# A nanobody against thymidylate kinase

A protein surface that mixes hydrocarbon side chains, exposed backbone and charged groups poses a double problem: a binder must cover the nonpolar parts while compensating the polar ones for the water they lose. This site on thymidylate kinase, built mostly of helices and loops, was such a surface. All structures and binding outcomes here were predicted by computation, and none was measured.

Target sequence: MNLEKKLTEGSNIVFITLEGPNGVGKTTVINTVSEKLFELGFDVFLTKEPTKSNLGDFLKNSEESYQGKCLACIAAADRYFHIEQEVLPALSKGKLVISDRYVESSLVLQRLDGCTIEFIWGLHSQIFIPDLSIILVAKPLILSQRLAARKSKLSRFEKTETRERELRFYRQAGKFLSQHDFNVLVLKNESASVDKVADRIVKKIQELHQQRNGGDS

Starting nanobody: QVQLVESGGGLVQAGGSLRLSCAASGSISSIRSMGWYRQAPGKERELVAAIFKNDIIIYADSVKGRFTISRDNAKNTVYLQMNSLKPEDTAVYYCNFRLFDSDGGTVTLGSYWGKGTPVTVSS

Numbering ran sequentially along each chain, without an antibody scheme. Each candidate was made from the template, the best design up to that point, and compared with it.

## 1. I56L/Y112R

Predicted affinity for I56L/Y112R was severely compromised. In CDR2, leucine lay against target L88 and F128, as isoleucine had. In CDR3, Y112 had rested on target G214, whereas arginine found no lasting partner. These modest changes hardly explained so large a loss, and the starting design remained the template.

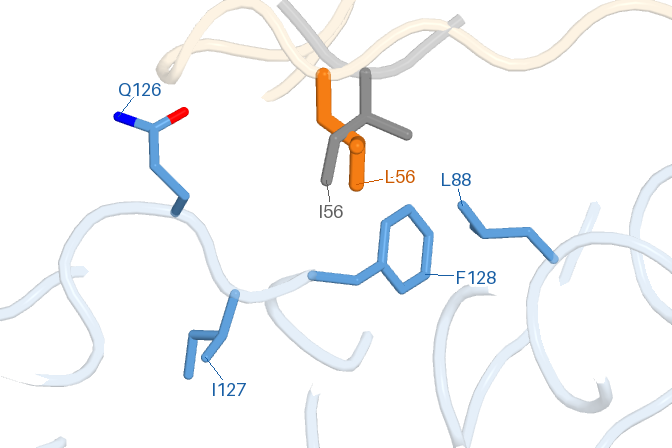
I56L beside target L88 and F128, with the old side chain gray, the new one orange and target residues blue. Only one of the repeated predictions is pictured each time, with dashes for its possible hydrogen bonds; the text goes by what most predictions agree on, which may be fewer bonds.

## 2. R32Y/N54Q

With R32Y/N54Q, recognition of the target was predicted to improve. In CDR1, tyrosine gave up arginine's salt bridge to target D131 but kept a hydrogen bond to the backbone of I129 and added packing against that residue. In CDR2, Q54 lost asparagine's bond to the target I127 backbone and only grazed the loop. The ring's extra nonpolar contact may have helped, although neither mutation was isolated. Both entered the template.

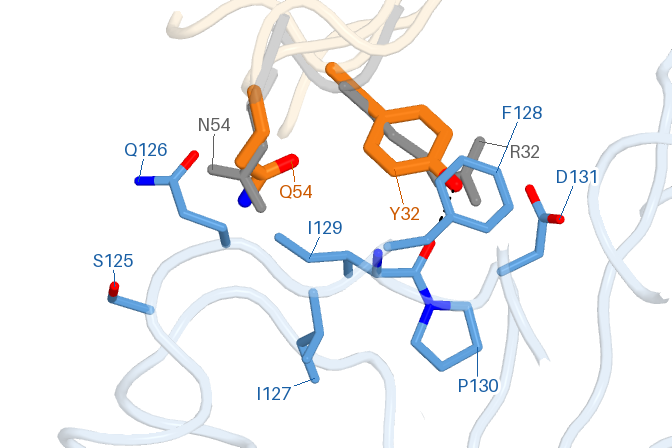
R32Y/N54Q along target residues S125 to D131.

## 3. I56W

Following I56W, the target was expected to be bound better than by the template. Isoleucine had reached only target L88 and F128. Tryptophan retained both, extended to Y80, I83, E84 and I127, and hydrogen-bonded to the Q126 backbone. The indole, a broad nonpolar ring system with one donor, apparently suited a hydrophobic patch edged by exposed backbone. The mutation was carried forward.

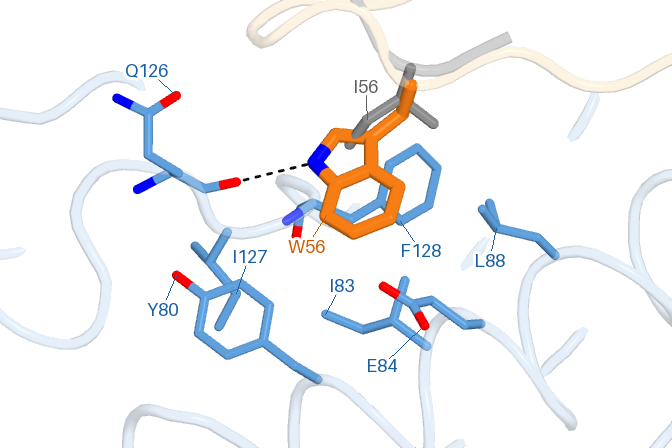
I56W among target Y80, I83, E84, L88 and Q126 to F128.

## 4. K53R/V107Q

The K53R/V107Q candidate showed modelled binding about on par with the template. Arginine preserved the CDR2 salt bridge to target D181, suggesting that either cation could serve. In CDR3, valine's packing against target F182 and N183 gave way to glancing contacts with S178, D181 and N183. Neither mutation was retained.

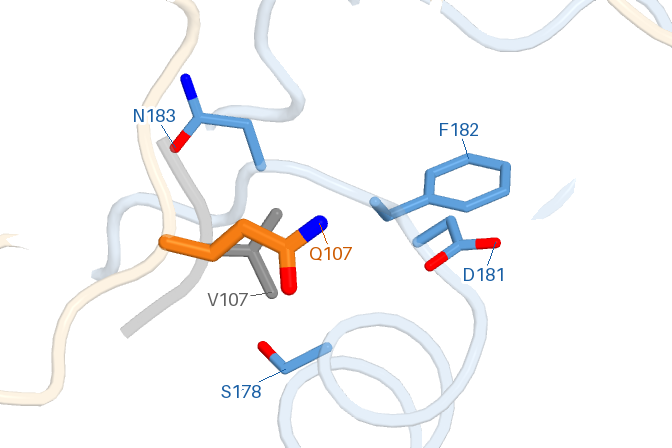
V107Q near target S178, D181, F182 and N183.

## 5. Y32I/I58G

The predicted consequence of Y32I/I58G was greatly weakened binding. In the template, Y32 hydrogen-bonded to target I129 and D131, while I58 in CDR2 covered target I13, L88, L91 and S92. The candidate could not be placed reliably, so its contacts were unknown. Removing a phenol and a hydrophobic side chain together plausibly undermined two parts of the interface. The template stood.

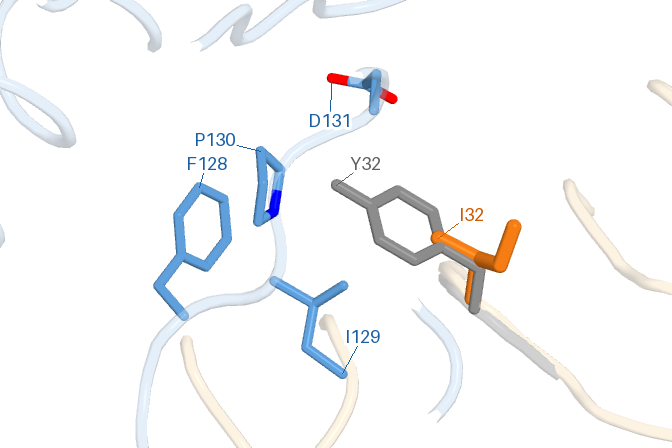
Y32I laid onto the earlier design's pose, beside target F128 to D131.

## 6. D103S/L109K

Engineered into the template, D103S/L109K tightened computed binding. Neither residue at CDR3 position 103 engaged the target steadily. L109 had leaned on target D131, whereas lysine merely brushed P130, D131 and Q211, and several contacts elsewhere disappeared. The contacts did not explain the gain, though a more positive CDR3 may have suited the nearby target carboxylates. Both mutations were adopted.

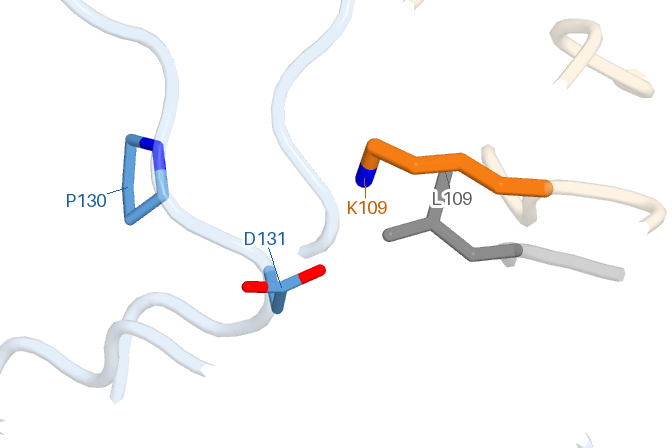
L109K beside target P130 and D131.

## 7. R98Q/K109Y

For R98Q/K109Y, predicted affinity was compromised. In CDR3, glutamine forfeited the salt bridge to target D131 but replaced a like-charge approach to target R212 with a hydrogen bond. Y109 bonded to the target P130 backbone. Losing two positive charges may have outweighed these new bonds, and the pair was set aside.

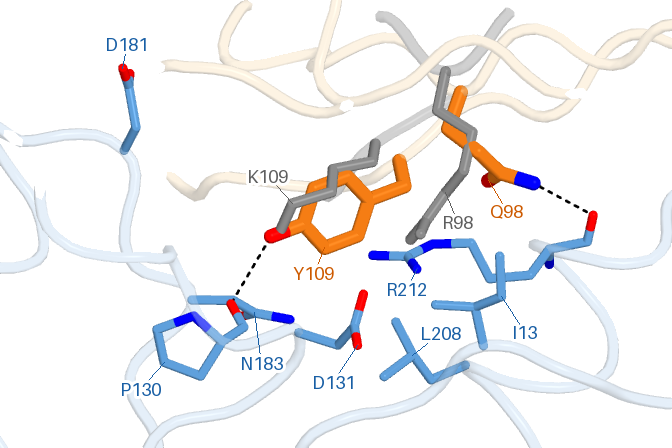
R98Q/K109Y around target P130, D131 and R212.

## 8. Q54N/R98Q

With Q54N/R98Q, recognition was expected to continue essentially unaltered. Restoring asparagine moved a hydrogen bond from the backbone of target S125 to that of I127, with packing on Q126 intact. Q98 again traded the bridge to target D131 for a bond to R212. These polar exchanges appeared to balance, and the template was unchanged.

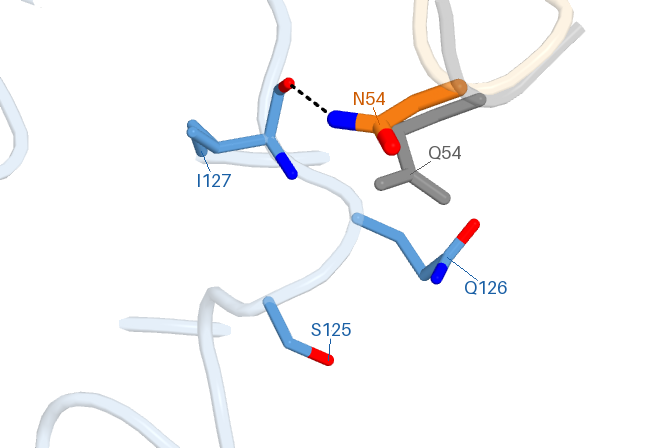
Q54N beside target S125, Q126 and I127.

## 9. K53R/Y59P

After K53R/Y59P, the target was predicted to be bound less well. R53 maintained the salt bridge to target D181, and proline, like tyrosine, only skimmed target S92. Framework D61, however, lost its bridge to target K93. Proline may have distorted the end of CDR2, though it was not tested alone. Both mutations were dropped.

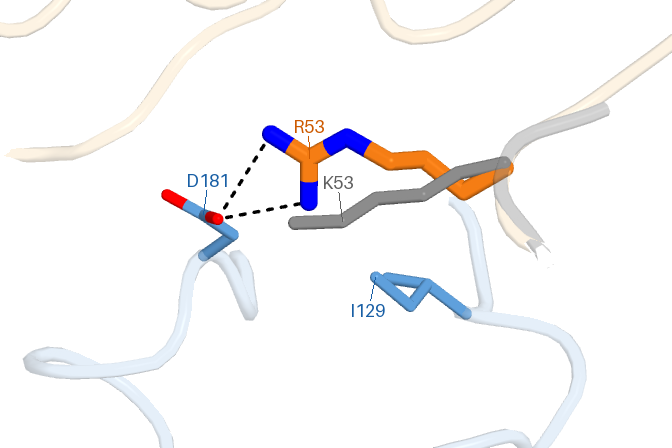
K53R near target I129 and D181.

## 10. W56M/G110T

The W56M/G110T candidate showed weaker modelled binding than the template. Methionine still touched target I83, L88, I127 and F128 but lost Y80, E84 and the backbone bond to Q126. T110 in CDR3 made fleeting contact with target G214, where glycine had no steady partner. New hydrogen bonds elsewhere in CDR3 seemingly could not replace the indole, and the template was kept.

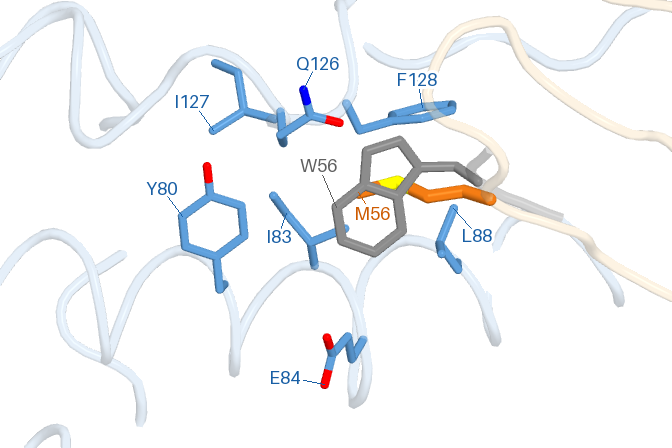
W56M among target Y80, I83, E84, L88 and Q126 to F128.

## 11. Q54T/W56N

The computed consequence of Q54T/W56N was weakened binding. Threonine lay against target Q126 and I127 without glutamine's backbone bond to S125. N56 reached only target L88 and F128, and a small amide was probably poor cover for that largely nonpolar patch. Neither mutation advanced.

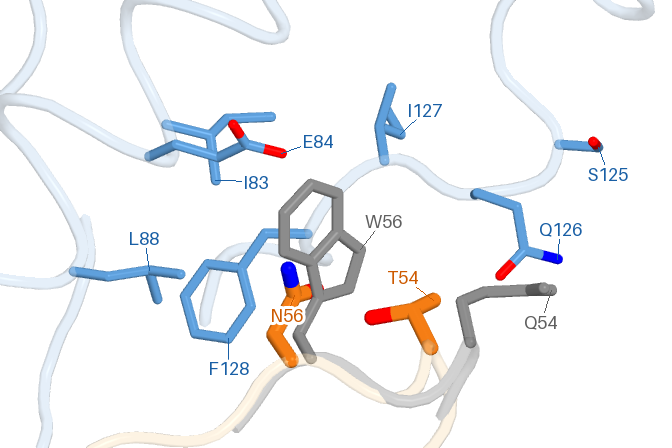
Q54T/W56N near target L88 and S125 to F128.

## 12. Y32Q/F100Y

Introduced into the template, Y32Q/F100Y loosened predicted binding. Q32 hydrogen-bonded to target D131 but surrendered both the packing and the backbone bond at I129. In CDR3, Y100 rested against target D181 as phenylalanine had. The contacts thus pointed toward position 32 without proving it responsible. The candidate was discarded.

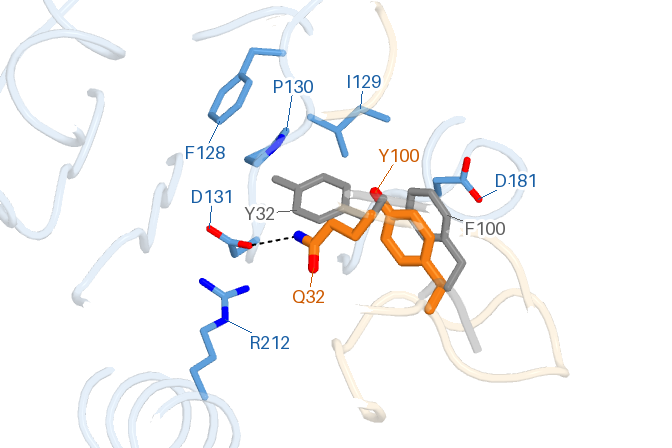
Y32Q/F100Y near target I129, D131 and D181.

## 13. I57F/F100P

Modelled affinity for I57F/F100P was reduced. Either side chain at CDR2 position 57 scarcely reached target L88, while proline lost the contact of F100 with target D181. The nanobody shifted, separating its D61 from target K93 and its V107 from target F182. Proline may have reshaped CDR3, although a contribution from F57 could not be excluded. The template stood.

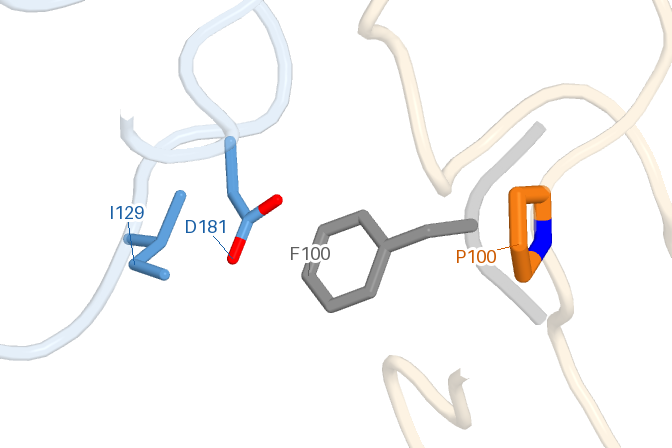
F100P beside target I129 and D181.

## 14. R98Q

With R98Q alone, recognition was predicted to remain about the same. Glutamine again bonded to target R212, and binder K109 took over the salt bridge to target D131. Arginine was therefore apparently dispensable in this setting, though it stayed in the template. Read alongside candidate 8, this also suggested little difference between asparagine and glutamine at binder position 54.

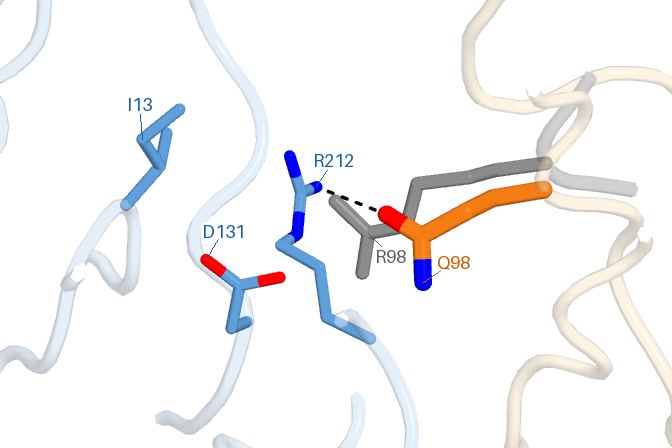
R98Q among target I13, D131 and R212.

## 15. K109Y

Following K109Y, the target was expected to be bound less well than by the template. Tyrosine hydrogen-bonded to the target P130 backbone and packed against D131 and N183, where lysine had made only marginal contacts. The added contacts did not account for the loss; a flexible cation perhaps suited this acidic neighborhood better. The result implicated K109Y in candidate 7 too, and lysine was retained.

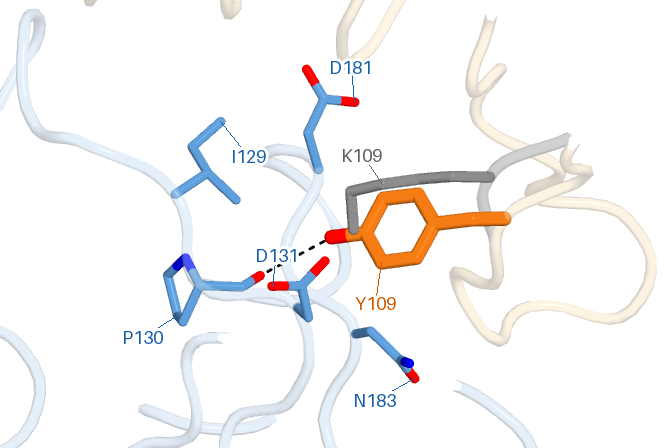
K109Y near target P130, D131, D181 and N183.

## 16. I58T

The I58T candidate showed weaker predicted binding than the template. Threonine kept contact with target L88 and S92 and bonded to the L88 backbone, but no longer reached I13 or L91. The bridge from binder D61 to target K93 also disappeared. The new bond seemed insufficient payment for these losses, and isoleucine stayed.

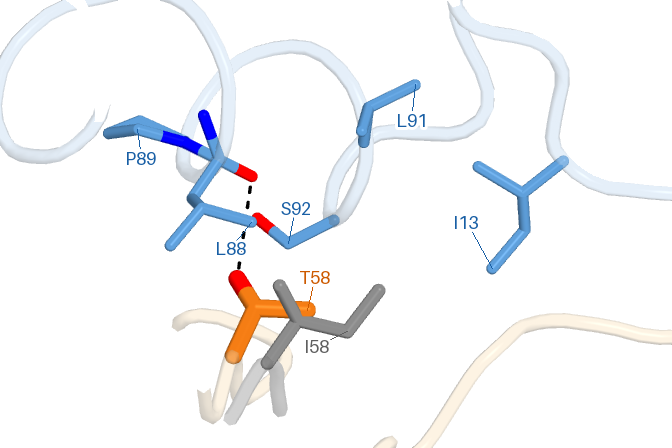
I58T among target I13, L88, L91 and S92.

## The resulting design

The best design was candidate 6, carrying R32Y/N54Q/I56W/D103S/L109K. It was predicted to bind far better than the starting nanobody, and its interface was modelled with confidence.

Final sequence: QVQLVESGGGLVQAGGSLRLSCAASGSISSIYSMGWYRQAPGKERELVAAIFKQDWIIYADSVKGRFTISRDNAKNTVYLQMNSLKPEDTAVYYCNFRLFDSSGGTVTKGSYWGKGTPVTVSS

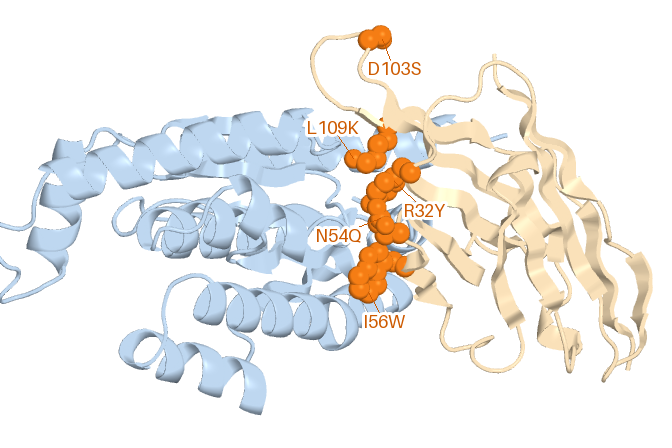
The final complex, with the target pale blue, the binder pale orange and side chains differing from the start as orange spheres.

## What this target wants from a binder

The predictions favored broad hydrophobic cover from CDR2. The clearest evidence supported tryptophan at 56, spanning the target's Y80 to L88 helix and Q126 to F128 loop, and isoleucine at 58, against target I13, L88 and L91. Paired mutations suggested tyrosine at 32 for target I129 and an aromatic ring at 100 beside target D181.

Around this core, the predictions favored lysine over tyrosine at binder position 109, near target D131. Either cation at 53 paired with target D181, while 54 appeared to accept either amide and 98 tolerated glutamine. They disfavored candidates with smaller side chains at 32, 56 or 58, or with proline at 59 or 100, although most of these changes came in pairs. An added hydrogen bond did not improve predicted binding when it cost hydrophobic cover or a well-placed charge.